# Reshaping a minibinder for an acyl carrier protein

The target is acyl carrier protein from a candidate division KSB3 bacterium.

Target sequence: MCCSRHREHAKASEAHETFSREGGGRSVADAALKTQLKEIISKATGGAIAADQIGDDVSLMDLGVDSMAALEVVMELESQFGVSITDMEAGKEAFSSINSLAAFVETNKA

Starting binder: NEEEEEEEEERRIIRPIFRGIERIIDDIVRAIAEEGEADEREIRELLFLIKFSALITITKIIRAIRRLNQ

In silico complex, binder last:
Amino acid sequence: MCCSRHREHAKASEAHETFSREGGGRSVADAALKTQLKEIISKATGGAIAADQIGDDVSLMDLGVDSMAALEVVMELESQFGVSITDMEAGKEAFSSINSLAAFVETNKA
Amino acid sequence: NEEEEEEEEERRIIRPIFRGIERIIDDIVRAIAEEGEADEREIRELLFLIKFSALITITKIIRAIRRLNQ
């Protein structure tokens, strides 16, 4: 009784939960950005690194993100956010961690 | 869509070219740093950054040539 009234519209709730709950930081918009970035990185590695295995403060190089994967991430960031990483210094900073990458995207997307 | 297809084609062009260059870059950096004076982490960071910079340059060249052909 108590769970069914509001659940009518959530009949595919498990699928919707996956989308909403994984952005489920619910607390800040940058959590959703970090989730997107982790998915982009996972895809760029060909799935070698699962998105949910990527910690926010862990060095992306130490996780196994190589230069080719980094290029693929840059191309996707351009496509999704209009952000460019065009020099080595910016790349070093941005690819230090998910936190660094998210900060870079937020600073440059506007 | 066509923008995603164009980027996929760029990746397909870049990958085999870069694989050929990557080994050369690795050999050059290791030959210079082989004396053991540089820290191994510093060497790995330099390797990553040089390869990344090369990939960005190759991508810019491809895009510039495509722009001229349009």

All structures and binding outcomes here are computed predictions, with no experimental measurements behind them.

## The target's Met75–Ser79 stretch and central pocket

Does p.Glu7Gln tend to improve or spoil binding relative to the parent, the best design so far?

Prediction: It tends to improve it. Binder Glu7 packs against target Met75 but lies near the similarly charged Glu76. Gln7 keeps the packing and hydrogen-bonds to the target's Met75 backbone and Ser79. A neutral amide probably suits this acidic surface better. The variant becomes the parent.

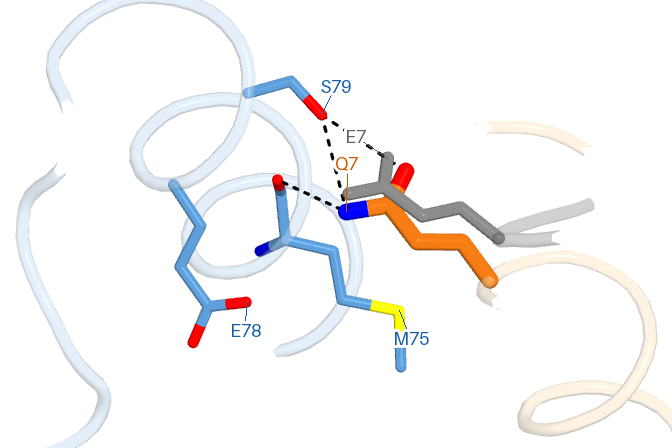
The p.Glu7Gln replacement near target Met75, Glu78 and Ser79, with the old side chain gray, the new one orange and target residues blue. Dashes in these pictures mark polar contacts in a single prediction; the text follows the consensus of the predictions, so the two can differ.

Would p.Arg41Asn with p.Phe48Tyr disrupt binding?

Prediction: Yes, severely, and no reliable complex emerges. In the parent, Arg41 forms a salt bridge with target Asp62, while Phe48 nestles among target Met61, Asp66, Ser67, Ala70 and Phe95. Losing the charge or burying a hydroxyl could each be responsible. Both are dropped.

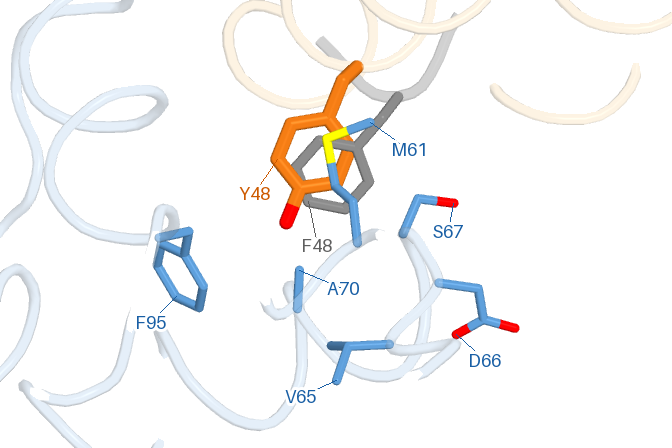
The p.Phe48Tyr replacement among target Met61, Asp66, Ser67, Ala70 and Phe95.

Would p.Gln7Phe with p.Leu47Met hurt the binder's grip?

Prediction: Yes, it would weaken. Phe7 rests against target Met75 and Ser79 but cannot make glutamine's side-chain hydrogen bonds. Binder residue 47 only grazes target Ser67 either way, so suspicion falls on position 7, though it is not isolated. The parent stays.

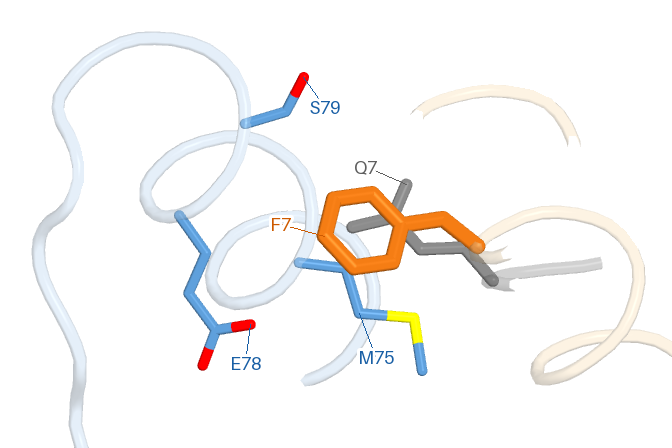
The p.Gln7Phe replacement near target Met75, Glu78 and Ser79.

Is p.Arg63Tyr a gain, a loss or neutral for binding?

Prediction: A large loss, leaving no trustworthy bound structure. Binder Arg63 pairs with target Glu78, a salt bridge that uncharged tyrosine cannot reproduce. That pairing may help anchor the helix, and arginine stays.

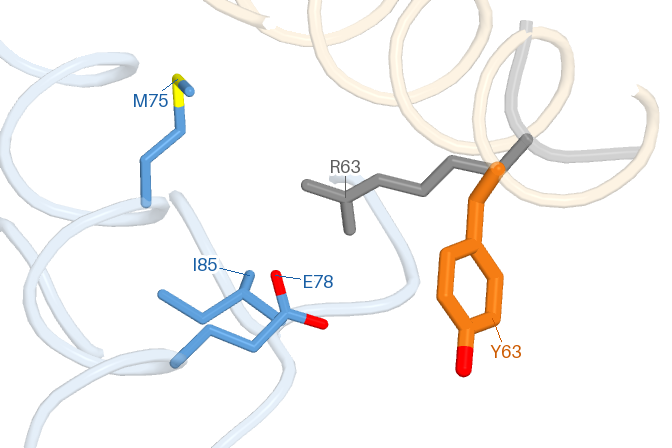
The p.Arg63Tyr replacement near target Met75, Glu78 and Ile85.

Does combining p.Phe52Leu and p.Ser53Met gain or lose affinity?

Prediction: It gains affinity. Leu52 keeps the ring's contacts with target Ala70 and Phe95, exchanging Val74 and Gly91 for Leu71. Met53 lies against target Met88, as serine did, and also reaches Asp87. Binder Glu45 gains a salt bridge to target Lys92, while binder Arg15 loses its bridge to Glu72. The nonpolar surfaces may fit together better, but neither replacement can be credited alone. Both are carried forward.

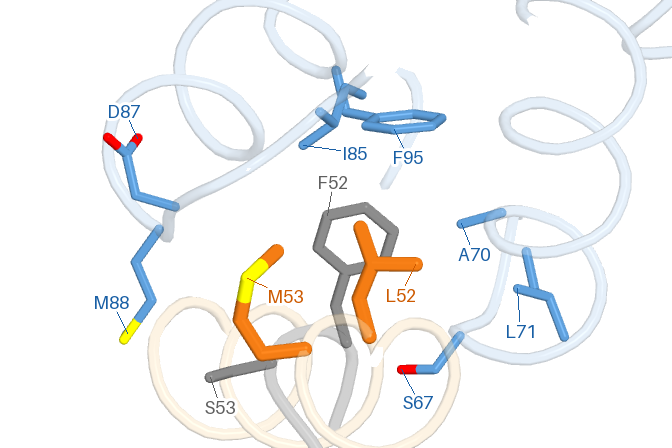
The p.Phe52Leu and p.Ser53Met replacements near target Ala70, Leu71, Asp87, Met88 and Phe95.

## Along the binder's two helices

Does p.Glu9Gln tend to improve or spoil binding?

Prediction: It seems to do neither. Binder position 9 makes no lasting target contact with either side chain, which probably makes its charge unimportant. The parent stays.

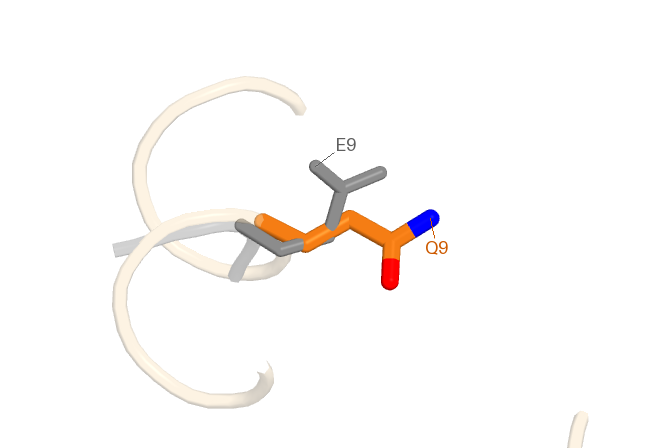
The p.Glu9Gln replacement, with no target residue close enough to show.

Would p.Leu49Trp, p.Lys51Leu and p.Arg63Tyr together disrupt binding?

Prediction: Yes, severely, with no dependable binding arrangement. The parent's Leu49 lies against target Met88, Gly91 and Lys92, where tryptophan might be too bulky, and its Lys51 just brushes target Ser67. However, p.Arg63Tyr causes a similar collapse alone, so the other two cannot be judged. None is kept.

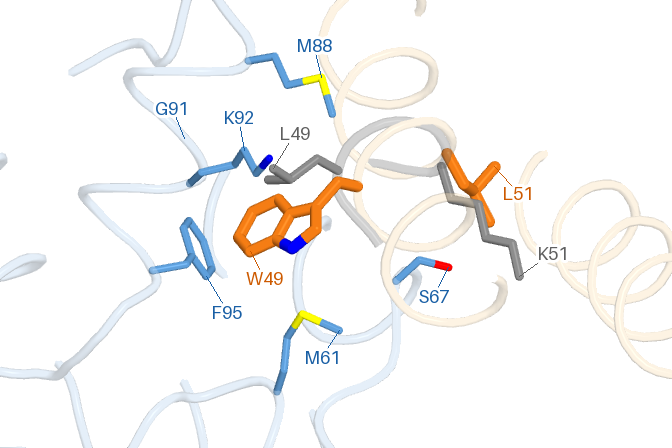
The p.Leu49Trp and p.Lys51Leu replacements near target Ser67, Met88, Gly91 and Lys92.

Would p.Glu3Trp, p.Phe18Ile and p.Arg63Glu together hurt the grip?

Prediction: Yes, it would weaken greatly. Trp3 loses the hydrogen bond to target Ser79, Ile18 retains little of phenylalanine's packing on target Met68, and Glu63 gives up the bridge to target Glu78. The result fits a need for positive charge at binder position 63, although all three may contribute. The variant is discarded.

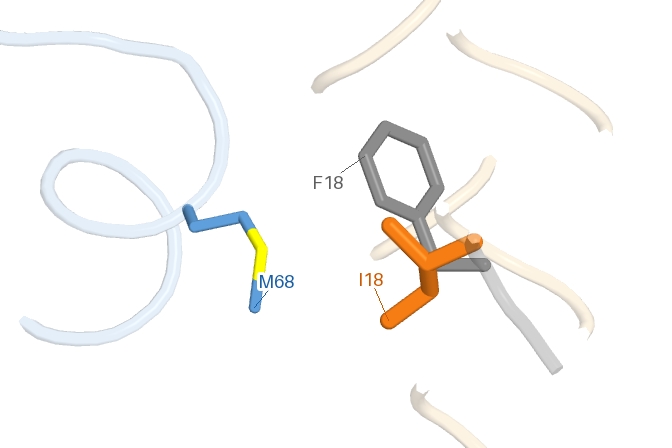
The p.Phe18Ile replacement beside target Met68.

Does p.Ile14Met count as a gain, a loss or neutral?

Prediction: A loss. Binder Ile14 packs against target Leu71, whereas Met14 finds no stable partner. Binder Phe18 picks up Leu71, while binder Glu3 and Glu10 lose their contacts with target Ser79 and Met75. The longer, flexible side chain may change how helix 1 sits. Isoleucine stays.

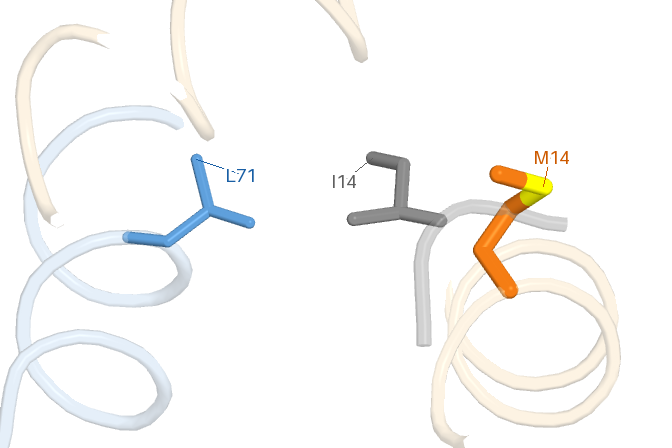
The p.Ile14Met replacement beside target Leu71.

Does p.Thr59Leu gain or lose affinity compared with the parent?

Prediction: It gains affinity. Binder Thr59 scarcely reaches target Leu71 and Met75, but Leu59 packs against Met75. A larger nonpolar side chain probably covers that methionine better, even though binder Glu10 loses its packing there. Leucine is carried forward.

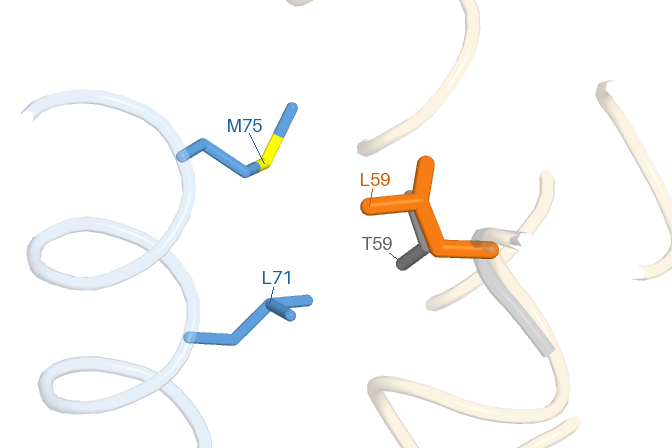
The p.Thr59Leu replacement near target Leu71 and Met75.

Do p.Glu4Arg, p.Arg11Leu and p.Ile65Thr together tend to improve or spoil binding?

Prediction: They tend to improve it. Leu11 keeps arginine's packing against target Glu72 and Met75 but forfeits the salt bridge to Glu72. Arg4 brings a like charge close to target Lys43, which glutamate hardly touched, and binder position 65 remains out of contact. These contacts do not explain the gain, though leucine may suit the neighboring methionine. All three enter the parent.

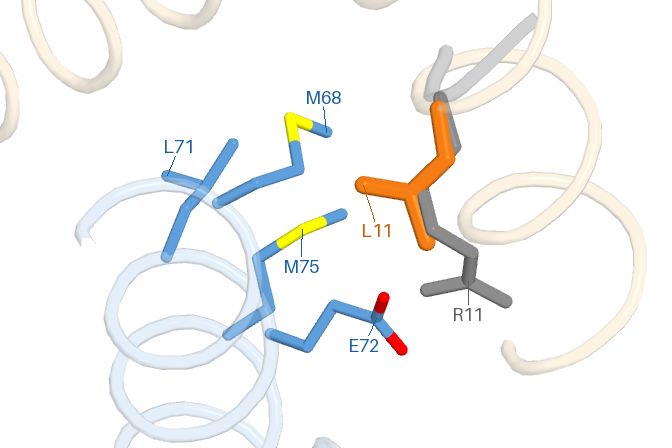
The p.Arg11Leu replacement near target Met68, Leu71, Glu72 and Met75.

## The target's Met88–Lys92 patch and Leu71–Met75 face

Would p.Glu2Pro, p.Leu46Asn and p.Leu49Ala together disrupt binding?

Prediction: Yes, binding is impaired. Binder position 2 stays clear of the target. Leu46 only skims target Met88, while Asn46 hydrogen-bonds to target Lys92. Ala49 keeps target Met88 and Lys92 but loses Gly91, and binder Glu45 loses its bridge to Lys92. The new hydrogen bond apparently does not compensate for the other changes. The parent stays.

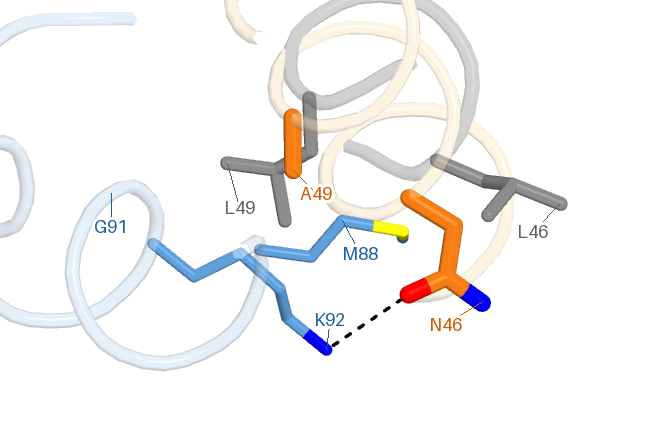
The p.Leu49Ala and p.Leu46Asn replacements near target Met88, Gly91 and Lys92.

Would p.Leu46Asn alone hurt the grip?

Prediction: Yes, it would weaken. Both side chains make only glancing contact with target Met88, so the contacts offer no explanation. Asparagine is a poorer helix former than leucine and may unsettle the binder's helix 2. Leucine stays.

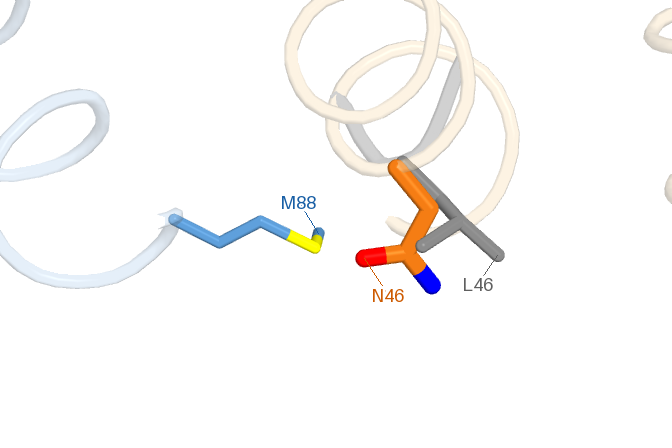
The p.Leu46Asn replacement beside target Met88.

Is p.Glu10Lys a gain, a loss or neutral?

Prediction: A large loss. Lys10 packs against target Met75, which glutamate only grazes, but the parent's salt bridge between binder Arg15 and target Glu72 disappears. That bridge also vanished in an earlier improved variant, so it hardly accounts for the size of the drop. Glutamate stays.

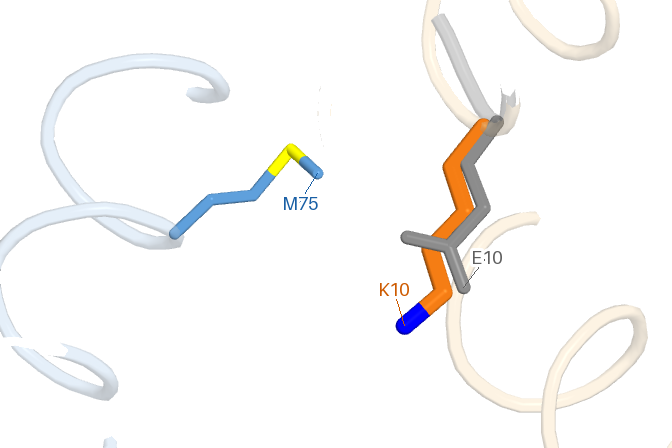
The p.Glu10Lys replacement beside target Met75.

Does p.Ile50Ser gain or lose affinity?

Prediction: Neither; affinity is about the same. Binder residue 50 has minimal contact with target Met88 before and after, suggesting a tolerant edge position, even though binder Leu49 stops packing on Met88. The parent stays.

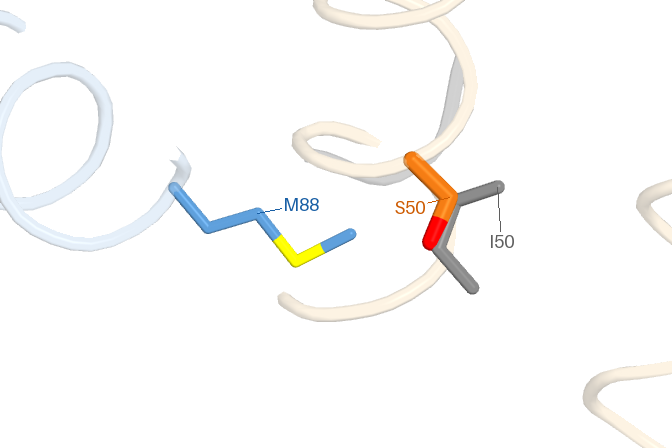
The p.Ile50Ser replacement beside target Met88.

Does p.Leu46Asn with p.Leu49Ala tend to improve or spoil binding?

Prediction: It tends to spoil it. Asn46 again hydrogen-bonds to target Lys92, and Ala49 no longer reaches target Gly91. Binder Glu45 loses its bridge to Lys92, and binder Phe48 its backbone hydrogen bond to target Ser67. The earlier decline therefore does not require p.Glu2Pro. The pair is dropped.

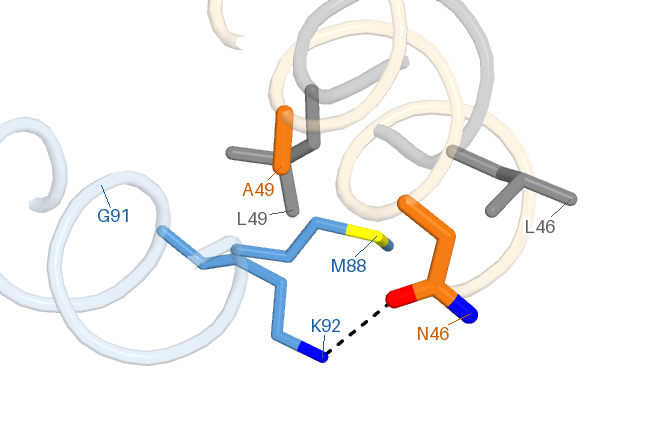
The p.Leu49Ala and p.Leu46Asn replacements beside target Met88, Gly91 and Lys92.

Would p.Ile14Val disrupt binding?

Prediction: No, binding looks undisturbed. Binder Val14 has only slight contact with target Leu71, where isoleucine packs. Unlike methionine, valine leaves the other contacts intact, suggesting that a compact, branched shape matters more than close packing here. The parent stays.

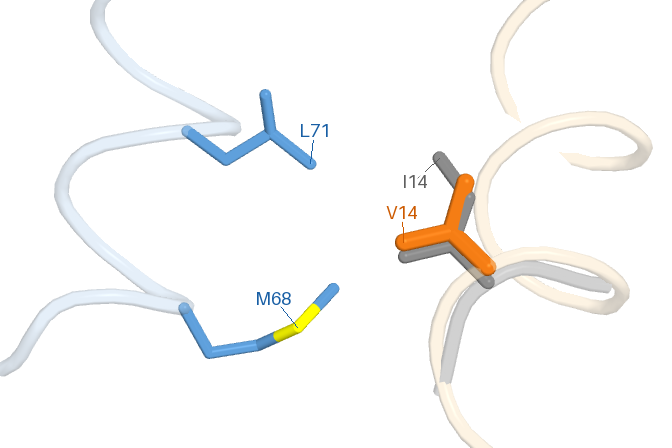
The p.Ile14Val replacement near target Met68 and Leu71.

Would p.Ile14Val, p.Leu46Asn and p.Leu49Ala together hurt the grip?

Prediction: Yes, it would weaken. Val14 loosens its contact with target Leu71, and Ala49 loses target Gly91. Asn46 packs on target Met88 and hydrogen-bonds to Lys92, but binder Glu45 lets go of that lysine and binder Phe48 loses its hydrogen bond to target Ser67. As Val14 alone is tolerated, the helix 2 pair is the likelier cause. None is kept.

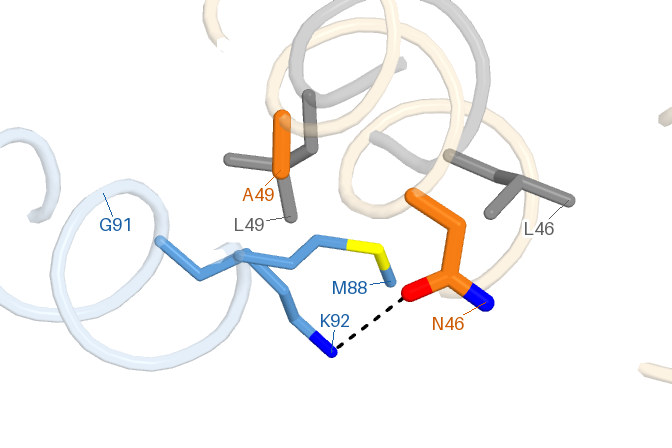
The p.Leu49Ala and p.Leu46Asn replacements with target Met88, Gly91 and Lys92.

Do p.Glu34Arg, p.Glu37Gly and p.Leu49Ala amount to a gain, a loss or neutral?

Prediction: Neutral. Binder positions 34 and 37 make no steady target contact either way. Ala49 retains only target Met88, and the bonds from binder Glu45 and Phe48 to target Lys92 and Ser67 lapse again. This points to Asn46 as the main liability in the earlier combinations, unless the distant replacements mask a cost of alanine. The parent stays.

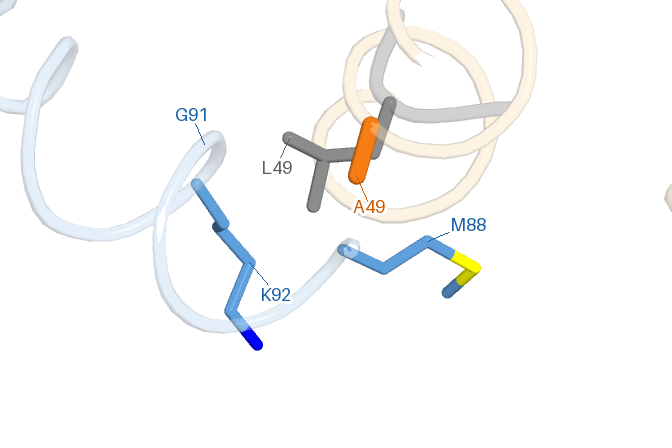
The p.Leu49Ala replacement near target Met88, Gly91 and Lys92.

## The whole interface

The best design carries p.Glu4Arg, p.Glu7Gln, p.Arg11Leu, p.Phe52Leu, p.Ser53Met, p.Thr59Leu and p.Ile65Thr. It is predicted to bind far better than the starting binder, with a confidently modelled interface.

Final binder: NEEREEQEEELRIIRPIFRGIERIIDDIVRAIAEEGEADEREIRELLFLIKLMALITILKIIRATRRLNQ

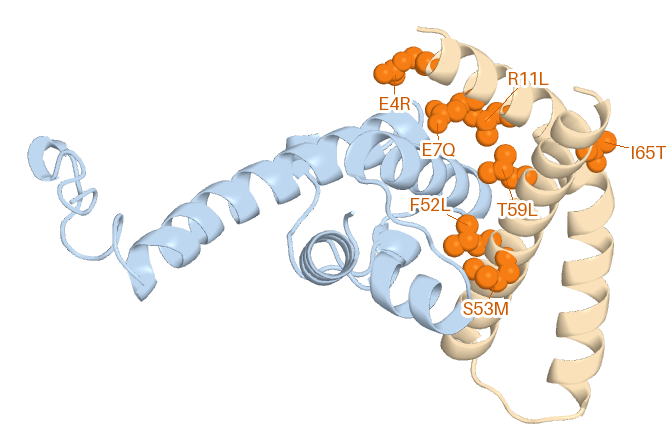
The final complex, with the target pale blue, the binder pale orange and side chains that differ from the start as orange spheres.

The predictions favor a nonpolar stripe along binder helix 2. Phe48 and Leu52 cover target Ala70 and Phe95, Leu49 and Met53 meet Met88, Leu55 lies on Met68 and Leu71, Ile56 reaches Val74 and Ile85, and Leu59 covers Met75. On helix 1, they favor neutral, polar Gln7 beside target Met75, although only its packing persists in the final model, and isoleucine or valine at position 14.

Charged pairs border this stripe: binder Arg15 with target Glu72, binder Arg41 and Arg44 with target Asp62, binder Glu45 with target Lys92, and binder Arg63 with target Glu78. Arginine at position 63 has the strongest support, since every variant replacing it fares far worse.

The predictions disfavor Lys10, Met14, Asn46 and Tyr63 in the binder, each unfavorable alone. Phe7, Asn41, Tyr48, Trp49 and Glu63 call for caution but appear only in combinations. Peripheral binder positions 9 and 50 seem tolerant, though positions 10 and 46 show that a residue with little target contact can still matter.